Fitting a minibinder to an MPN domain-containing protein

The surface this binder covers is a hydrophobic patch bordered by charged side chains, formed by helices, strands and loops of an MPN domain-containing protein from unclassified Spirochaetota. All structures and outcomes here are computed from models of the interface rather than measured.

Target sequence: MLRIKETPPWDRPRERLFRNGPAYLSNEELVSILIGSGTRGNDVCALSRKVSVYLEENLLSMQEDPMAFLQGLLRIKGLGPAKSSLFAASCELFSRLFSRKAAVIRNAQDVLPFLLHLTTKRQEHFMSIHLNGANRIVSSNVVSIGLIDQTLVHPREVFSEAVRVKAAKVIVAHNHPAGALYPSEEDVEITKKLSRASAILGIVLLDHIIITEEGYFSFREEGLL

Starting binder: SDDEGEDLSPEGRALRKKNKRLYQHIVKVMVGFWKSQGLPIDMDLLDQARVIVREVGKQNDAELIIEELMKLLKDKLDDEALEKIKEVTRRVMG

Predicted starting complex, target first:
């Protein structure tokens, strides 16, 4: 190449990848390796930031609307059609290679695979599972750890992530470390509050599941939701 | 729902609870196997196992459930996972 812009060794993501492995690189650094040469050095850093942010913010788009995802890549100034197609093809390829059949959640038992890790926790963990309009899981998060009460499990905290990811439906779940499969009085009151809040937000609260090592309790199955 | 048209006696309710508990243990074994192999969760296979436990489990006979689960799972799981399923089925249904 007629002109090569040198980066300090500590700023060379490809060298760090070979030395330390890919797990030690940030998303931005991984993106810079994929963009490669053919862009001015300073532009590579700024472009890598923009692309990494786009990828992080559009995870749902990659699977639900691949053409909208590609069009968003094409709108990133400096990326161009060649690099946009590289990222779209890479995402599709690795989606296929690491893809699970996206599960349609039809009942509480379909949720169990995503809740089993709670059964070994020594404290109560309250979590939210977010679904799209087709009843497929799009994300999940832990809302609180420790005693479950209305202050810690407030609708603002429970639905915060669901609103951000534009979930159509939510399932909430928590464990009982002592092993009791029936809800406490507090669990019932929290569920009523969450149900009322979900109606206001236009997000369907499908179920509240209590899970232990030996079984589960579903508010929906028991007619309490 | 799964319990519509079911035996509503105390004995029928206890059997359904036992079958649901069995299924949860089977999910634990199957998901554990896929995780150990770096494989995705196969929700269709899980649902087929769920139907077997629900329908064959009405007979309250561990060996019948095991027979049908082995027909489904023998070529899908390794021997260790298959033996865990047999063990948990006998333990929960016995």
């Amino acid at each position: 190449m007629l002109r090569i812009k040198e980066t300090p060794p500590w700023d060379r993501p490809r060298e760090r990848l070979f030395r330390n492995g890919p797990a030690y690189l940030s998303n931005e650094e991984l993106v810079s390796i994929l963009i490669g040469s053919g862009t001015r050095g300073n532009d590579v850093c700024a472009l890598s930031r923009k692309v990494s942010v786009y990828l992080e913010e559009n995870l749902l788009s990659m699977q639900e609307d691949p053409m909208a995802f590609l069009q968003g890549l094409l709108r990133i100034k400096g990326l161009g059609p060649a690099k946009s197609s590289l990222f779209a093809a890479s995402c599709e390829l690795f989606s296929r290679l690491f893809s699970r059949k996206a599960a349609v959640i039809r009942n509480a038992q379909d949720v169990l695979p995503f809740l089993l890790h709670l059964t070994t926790k020594r404290q109560e963990h309250f979590m939210s599972i977010h679904l799209n309009g087709a009843n497929r899981i799009v994300s999940s998060n832990v809302v609180s750890i420790g005693l479950i009460d209305q202050t810690l499990v407030h609708p603002r905290e429970v639905f915060s992530e669901a609103v951000r990811v534009k979930a159509a439906k939510v399932i909430v779940a928590h464990n009982h470390p002592a092993g009791a499969l029936y809800p406490s009085e507090e669990d019932v009151e929290i569920t009523k509050k969450l149900s009322r809040a979900s109606a206001i937000l236009g997000i369907v609260l499908l179920d509240h599941i209590i899970i232990t090592e030996e079984g589960y309790f579903s508010f929906r199955e028991e007619g309490l939701l | 729902s799964d319990d519509e048209g079911e035996d509503l006696s105390p004995e029928g309710r206890a059997l359904r609870k036992k079958n649901k508990r069995l299924y949860q243990h089977i999910v634990k074994v199957m998901v554990g196997f896929w995780k150990s192999q770096g494989l995705p969760i196969d929700m269709d296979l899980l649902d087929q196992a769920r139907v077997i436990v629900r329908e064959v489990g009405k007979q309250n006979d561990a060996e019948l459930i095991i027979e049908e689960l082995m027909k489904l799972l023998k070529d899908k799981l390794d021997d260790e996972a298959l033996e865990k399923i047999k063990e948990v089925t006998r333990r929960v249904m016995g």

The target's Leu112, Pro113, Phe114, Leu116 and Ile211 supply the nonpolar surface, while its Arg106, Asp110, Glu213, Glu214 and Glu221 supply charge. The 94-residue binder meets them with its first two helices and the connecting loop. Each step changes the parent sequence, meaning the best binder so far.

What do Lys20Met in the first helix and Arg50Tyr in the second do together? They bring a large predicted loss. In the parent sequence, Lys20 forms a salt bridge with target Glu221, and Arg50 rests against target Gln109. Methionine cannot keep that bridge, but the variant has no reliable pose, and neither change can be singled out.

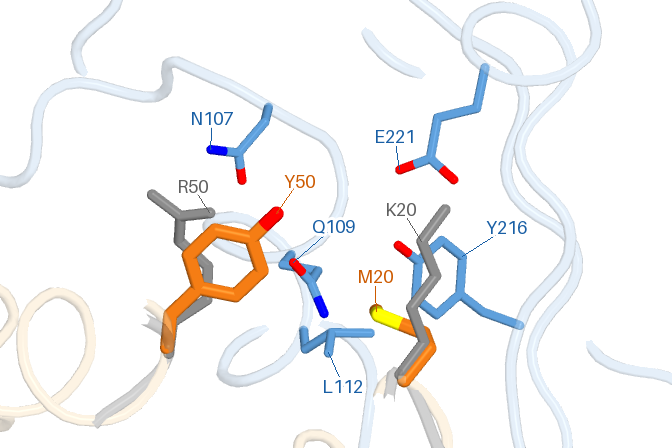
Lys20Met and Arg50Tyr overlaid on the parent pose, with old side chains gray, new ones orange, and target residues, including Gln109 and Glu221, blue. Each close-up shows one of several predicted models, with close polar atoms joined by dashes; the text follows the consensus of the predictions, so the two can differ.

What if Arg50Tyr comes with the loop change Pro40Phe? The modelled interaction gets much weaker. Binder Pro40 has no steady contact to lose, although proline's rigid ring may shape the loop. With the variant's placement uncertain, either change could be responsible.

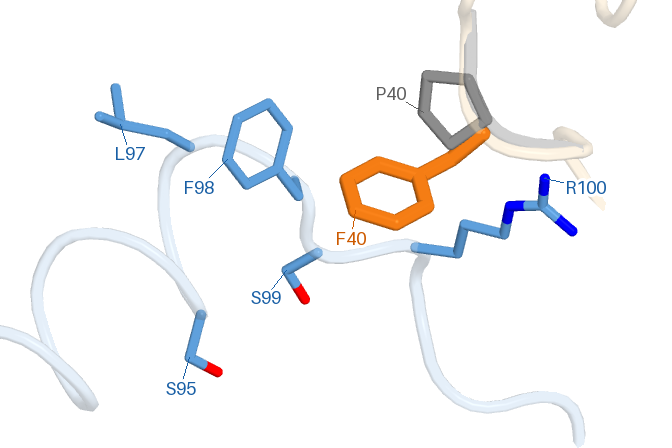
Pro40Phe overlaid on the parent pose near target Leu97, Phe98 and Arg100.

How do Leu8Asp and Tyr23Phe fare? The calculation strongly disfavors them. Binder Leu8 lies in a loop with no consistent target contact, while Tyr23 leans from the first helix onto target Gln109 and Leu112. Phenylalanine keeps the ring and drops the hydroxyl, but no dependable complex emerges to show whether that matters.

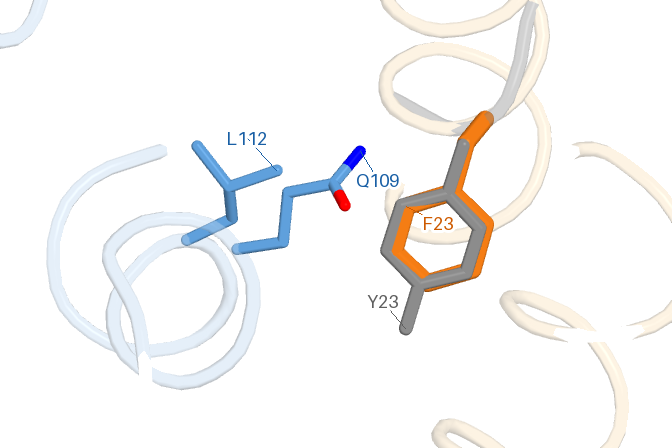
Tyr23Phe superimposed on the parent pose beside target Gln109 and Leu112.

What does Lys28Met do in the first helix? It is expected to reduce affinity. The lysine only grazes target Leu116, and the uncharged replacement leaves the pose in doubt, so the contacts offer little explanation.

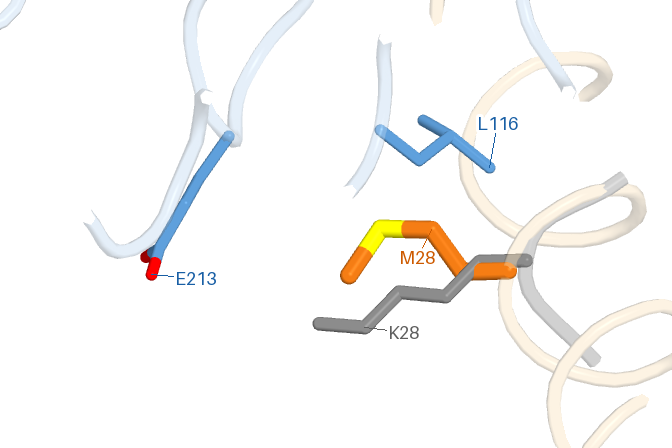
Lys28Met beside target Leu116 and Glu213.

What follows from Val27Ser with Arg50His? This variant is predicted to bind far more weakly, with no clear placement. Val27, in the binder's first helix, covers target Pro113 and Leu116, a surface that probably suits a small polar serine poorly. Histidine may also fall short of target Gln109.

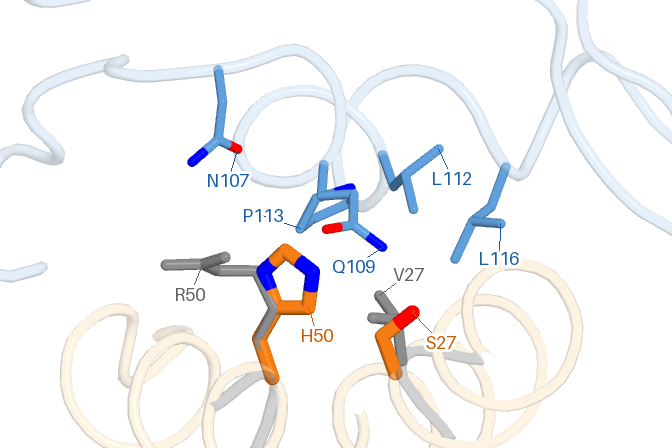
Val27Ser and Arg50His laid onto the parent pose near target Gln109, Pro113 and Leu116.

And Lys20Gln with Arg50Ala? The predicted loss is large. Glutamine removes the charge facing target Glu221, and alanine removes most of the side chain lying against target Gln109. Either could contribute, though the resulting geometry is too uncertain to tell.

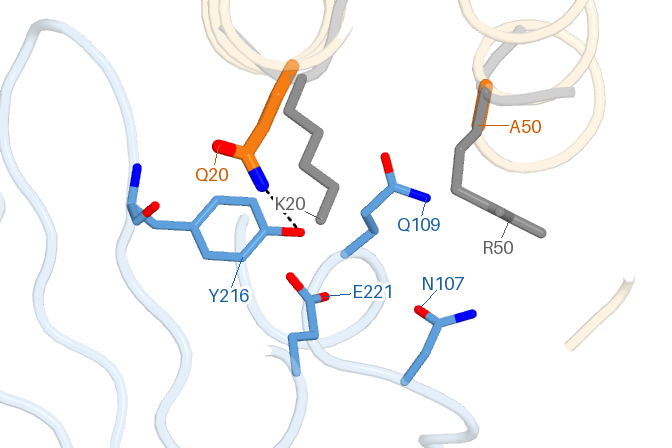
Lys20Gln and Arg50Ala with target Gln109, Tyr216 and Glu221.

How does the second helix take Met43Leu? The modelled interaction becomes much weaker, and the pose is no longer trustworthy. Binder Met43 nestles against target Ala103, Asp110 and Phe114. Leucine is hydrophobic too, so the result suggests that this site depends on methionine's flexible, unbranched shape.

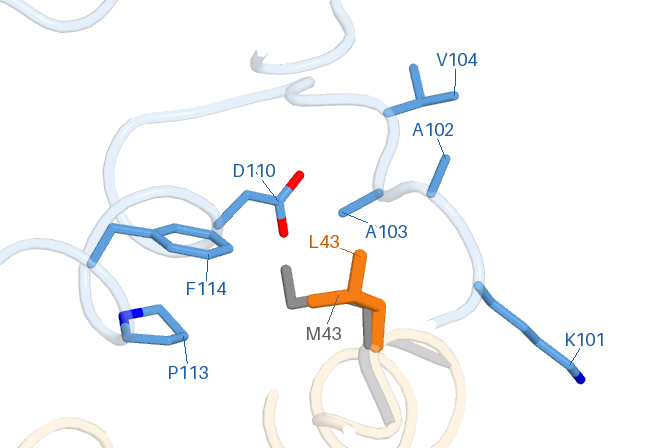
Met43Leu overlaid on the parent pose among target Ala103, Asp110 and Phe114.

What about Arg21Ile in the first helix? Predicted affinity stays about the same, and the change is not kept. Arginine lies against target Glu214, whereas isoleucine only brushes it. That contact apparently contributes little.

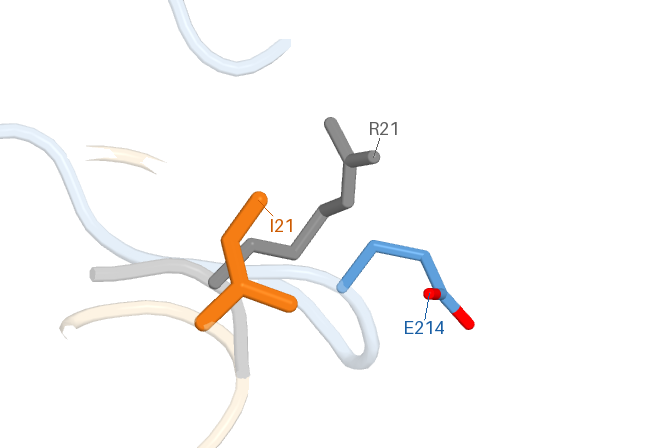
Arg21Ile next to target Glu214.

What is the effect of Val27Tyr? It is heavily disfavored by the calculation. Compact valine fits against target Pro113 and Leu116, where a bulky aromatic ring may lack room. Crowding remains an inference, since the variant finds no convincing position.

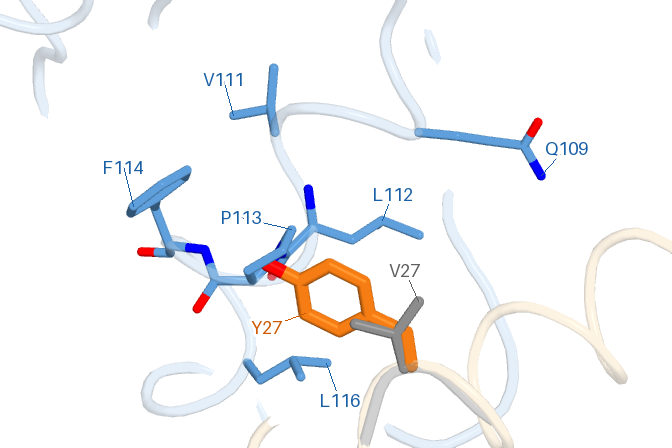
Val27Tyr superimposed on the parent pose by target Leu112, Pro113 and Leu116.

Where do Tyr23Leu and Val27Ile lead? They are expected to reduce affinity sharply. One takes away the ring resting on target Gln109 and Leu112, while the other adds bulk over target Pro113 and Leu116. The binding arrangement becomes unclear, leaving their separate effects unknown.

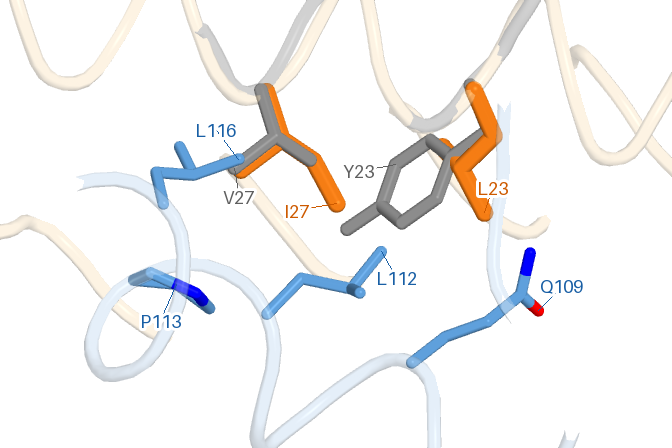
Tyr23Leu and Val27Ile laid onto the parent pose near target Gln109, Leu112 and Pro113.

What happens with Gln24Met in the first helix? The binder is predicted to bind much more tightly, and this becomes the parent sequence. Glutamine sits against target Leu112, Ile211 and Gly215 and hydrogen-bonds to the backbone of target Thr212 and Tyr216. Methionine keeps the packing without those bonds, which suggests that they do not repay the cost of burying a polar amide here. Nearby, binder Lys20 now rests on target Tyr216, while binder Lys28 settles onto target Leu116 and hydrogen-bonds to the backbone of target Glu213.

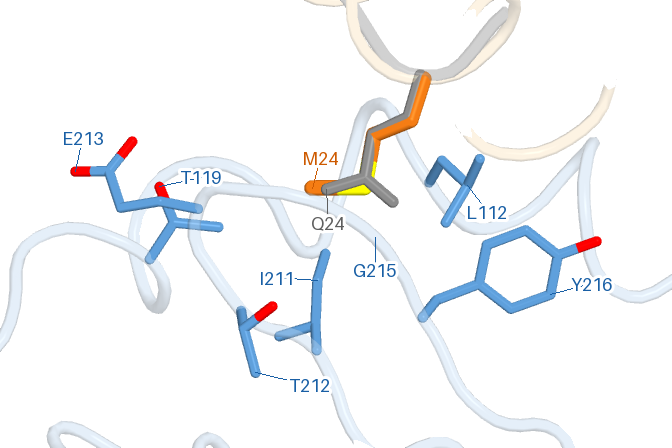
Gln24Met among target Leu112, Ile211, Thr212, Gly215 and Tyr216.

How does this parent sequence respond to Met43Tyr and Leu46Ile? It suffers a large predicted loss, with an unreliable pose. Leu46, in the binder's second helix, now only skims target Pro113. Rigid tyrosine may fit poorly in methionine's place against target Ala103, Asp110 and Phe114, but this step cannot separate the changes.

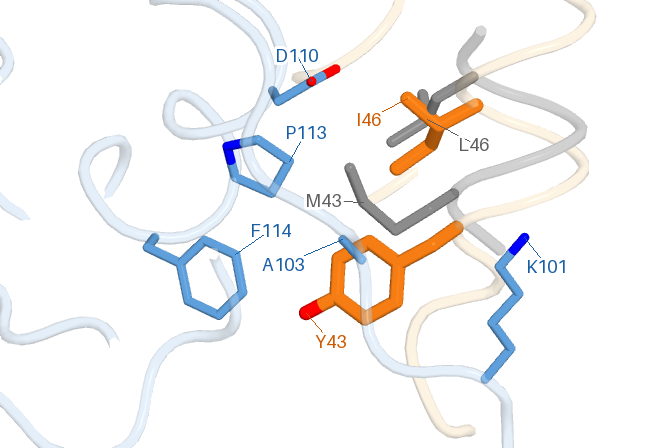
Met43Tyr and Leu46Ile with target Ala103, Pro113 and Phe114.

What comes of Lys20Arg with Val27Ile? The modelled interaction gets far weaker. Arginine retains the packing with target Tyr216 and the salt bridge to target Glu221. Isoleucine reaches beyond target Pro113 to Leu112 and Leu116, while binder Tyr23 loses its contact with Leu112. Both variants carrying Val27Ile fare poorly, so the extra bulk may disturb its neighbors, though neither isolates it.

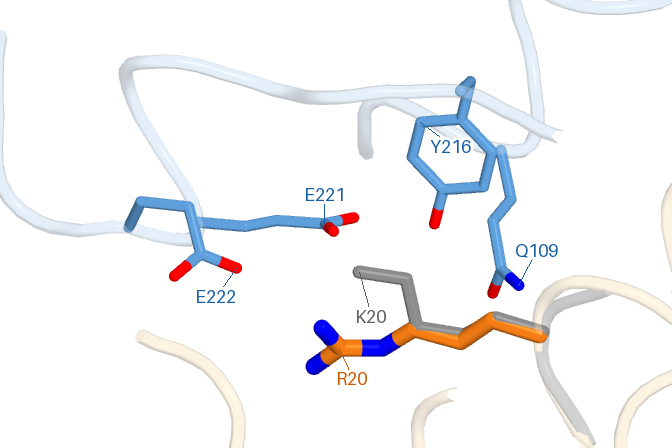
Lys20Arg near target Tyr216, Glu221 and Glu222.

What does Asp47Tyr do in the second helix? The calculation disfavors it. Aspartate forms a salt bridge with target Arg106, despite lying near the like-charged target Asp110. Tyrosine hardly reaches Arg106, and losing the bridge seems to outweigh a new hydrogen bond from binder Arg50 to target Asn107.

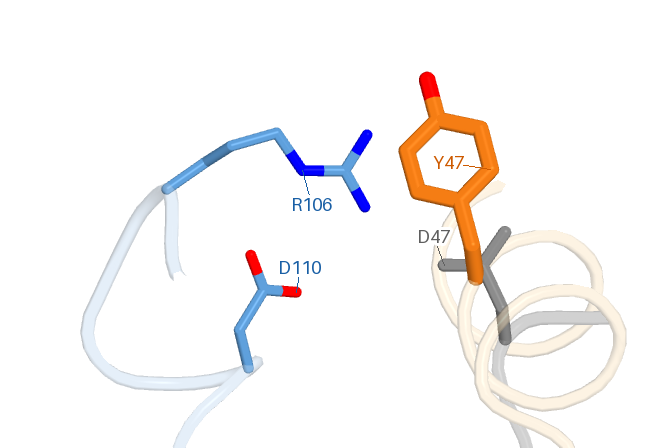
Asp47Tyr beside target Arg106 and Asp110.

How about Lys28Tyr with Asp47Gln? The pair is expected to reduce affinity greatly. Tyrosine stays on target Leu116 but gives up lysine's salt bridge and backbone hydrogen bond to target Glu213. Neutral glutamine forfeits the bridge to target Arg106. Binder Tyr23, His25 and Pro40 also lose their respective links to target Leu112, Glu214 and Arg96, so the cost is probably spread widely.

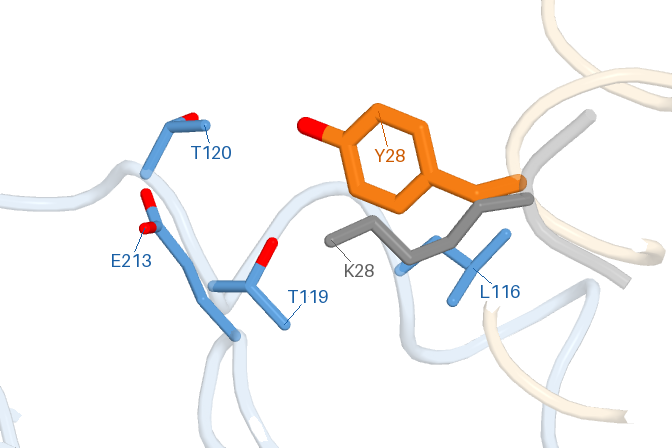
Lys28Tyr near target Leu116, Thr119 and Glu213.

What does reversing a charge with Arg50Glu do? The variant is predicted to bind much more weakly. Glutamate trades arginine's packing against target Gln109 for a hydrogen bond to it, and binder Lys20 slips off target Tyr216. A shorter, negative side chain may suit this largely acidic surroundings less well.

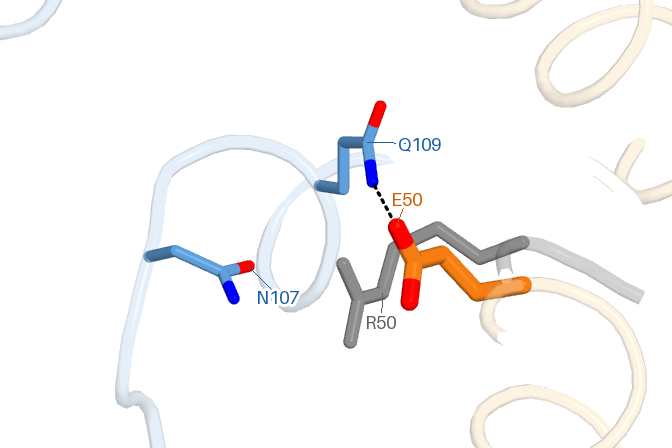
Arg50Glu beside target Asn107 and Gln109.

How does the connecting loop take Ile41Gly? A large predicted loss follows, with no well-defined pose. Isoleucine covers target Pro113 and Phe114. Glycine has no side chain to do so, and it may loosen the loop as well.

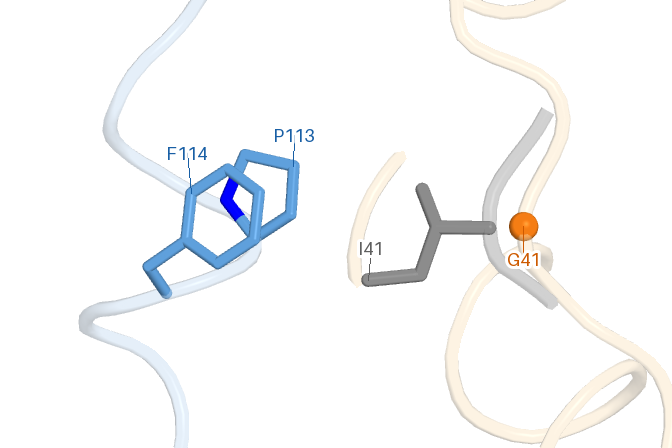
Ile41Gly overlaid on the parent pose at target Pro113 and Phe114.

What results from Met24Phe with Asp47Glu? They are expected to enhance affinity, and both are kept. Phenylalanine preserves methionine's contacts with target Leu112, Ile211 and Gly215 and extends to Leu116, Glu213 and Glu214, although binder Tyr23 comes away from Leu112. Glutamate maintains the salt bridge to target Arg106, still close to target Asp110. The ring's wider coverage is a plausible contributor, but the predicted gain belongs to the pair.

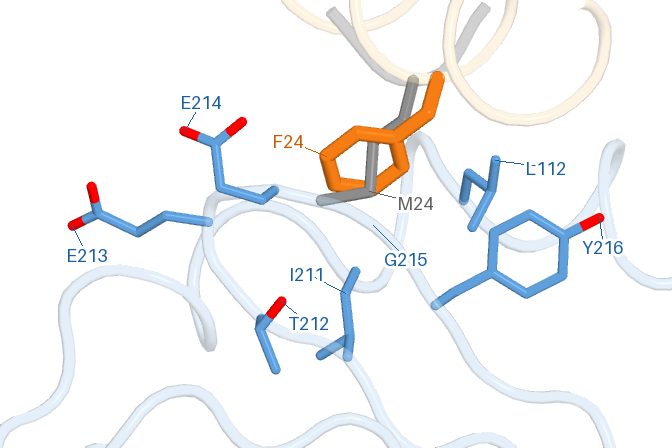
Met24Phe among target Leu112, Ile211, Glu213, Glu214 and Gly215.

The best design overall differs from the start by Gln24Phe and Asp47Glu. It has a confidently modelled interface and is predicted to bind much more tightly than the starting binder.

Final sequence: SDDEGEDLSPEGRALRKKNKRLYFHIVKVMVGFWKSQGLPIDMDLLEQARVIVREVGKQNDAELIIEELMKLLKDKLDDEALEKIKEVTRRVMG

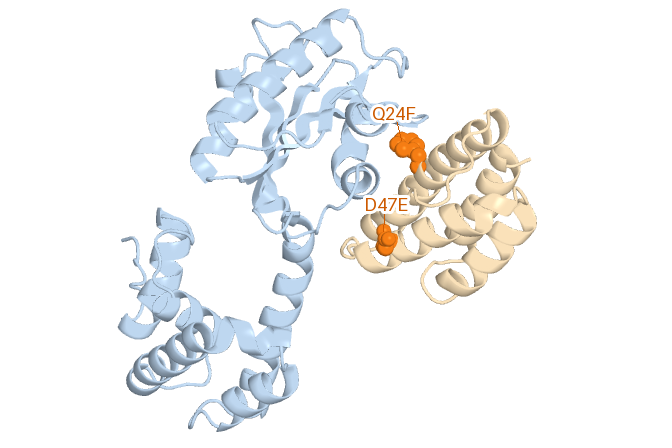
The whole final complex, with the target pale blue, the binder pale orange, and the changed side chains Phe24 and Glu47 as orange spheres.

Against this target, the predictions favor a large hydrophobic side chain at binder position 24, facing target Leu112 and Ile211. Around target Pro113 and Phe114, they favor keeping the binder's compact Val27, nonpolar Ile41 and flexible Met43. Shape appears to matter here, since tyrosine at 27, glycine at 41 and even leucine at 43 each bring a large predicted loss.

At the charged border, the calculations prefer an acid at binder position 47 for target Arg106, lysine at 28 for target Leu116 and Glu213, and arginine at 50 against target Gln109. Binder Lys20 and Tyr23 also look worth keeping, though they are only changed alongside other residues, whereas position 21 tolerates isoleucine. The changes to avoid are those that neutralize positions 28 or 47, reverse the charge at 50, or crowd or hollow out the packing over target Pro113.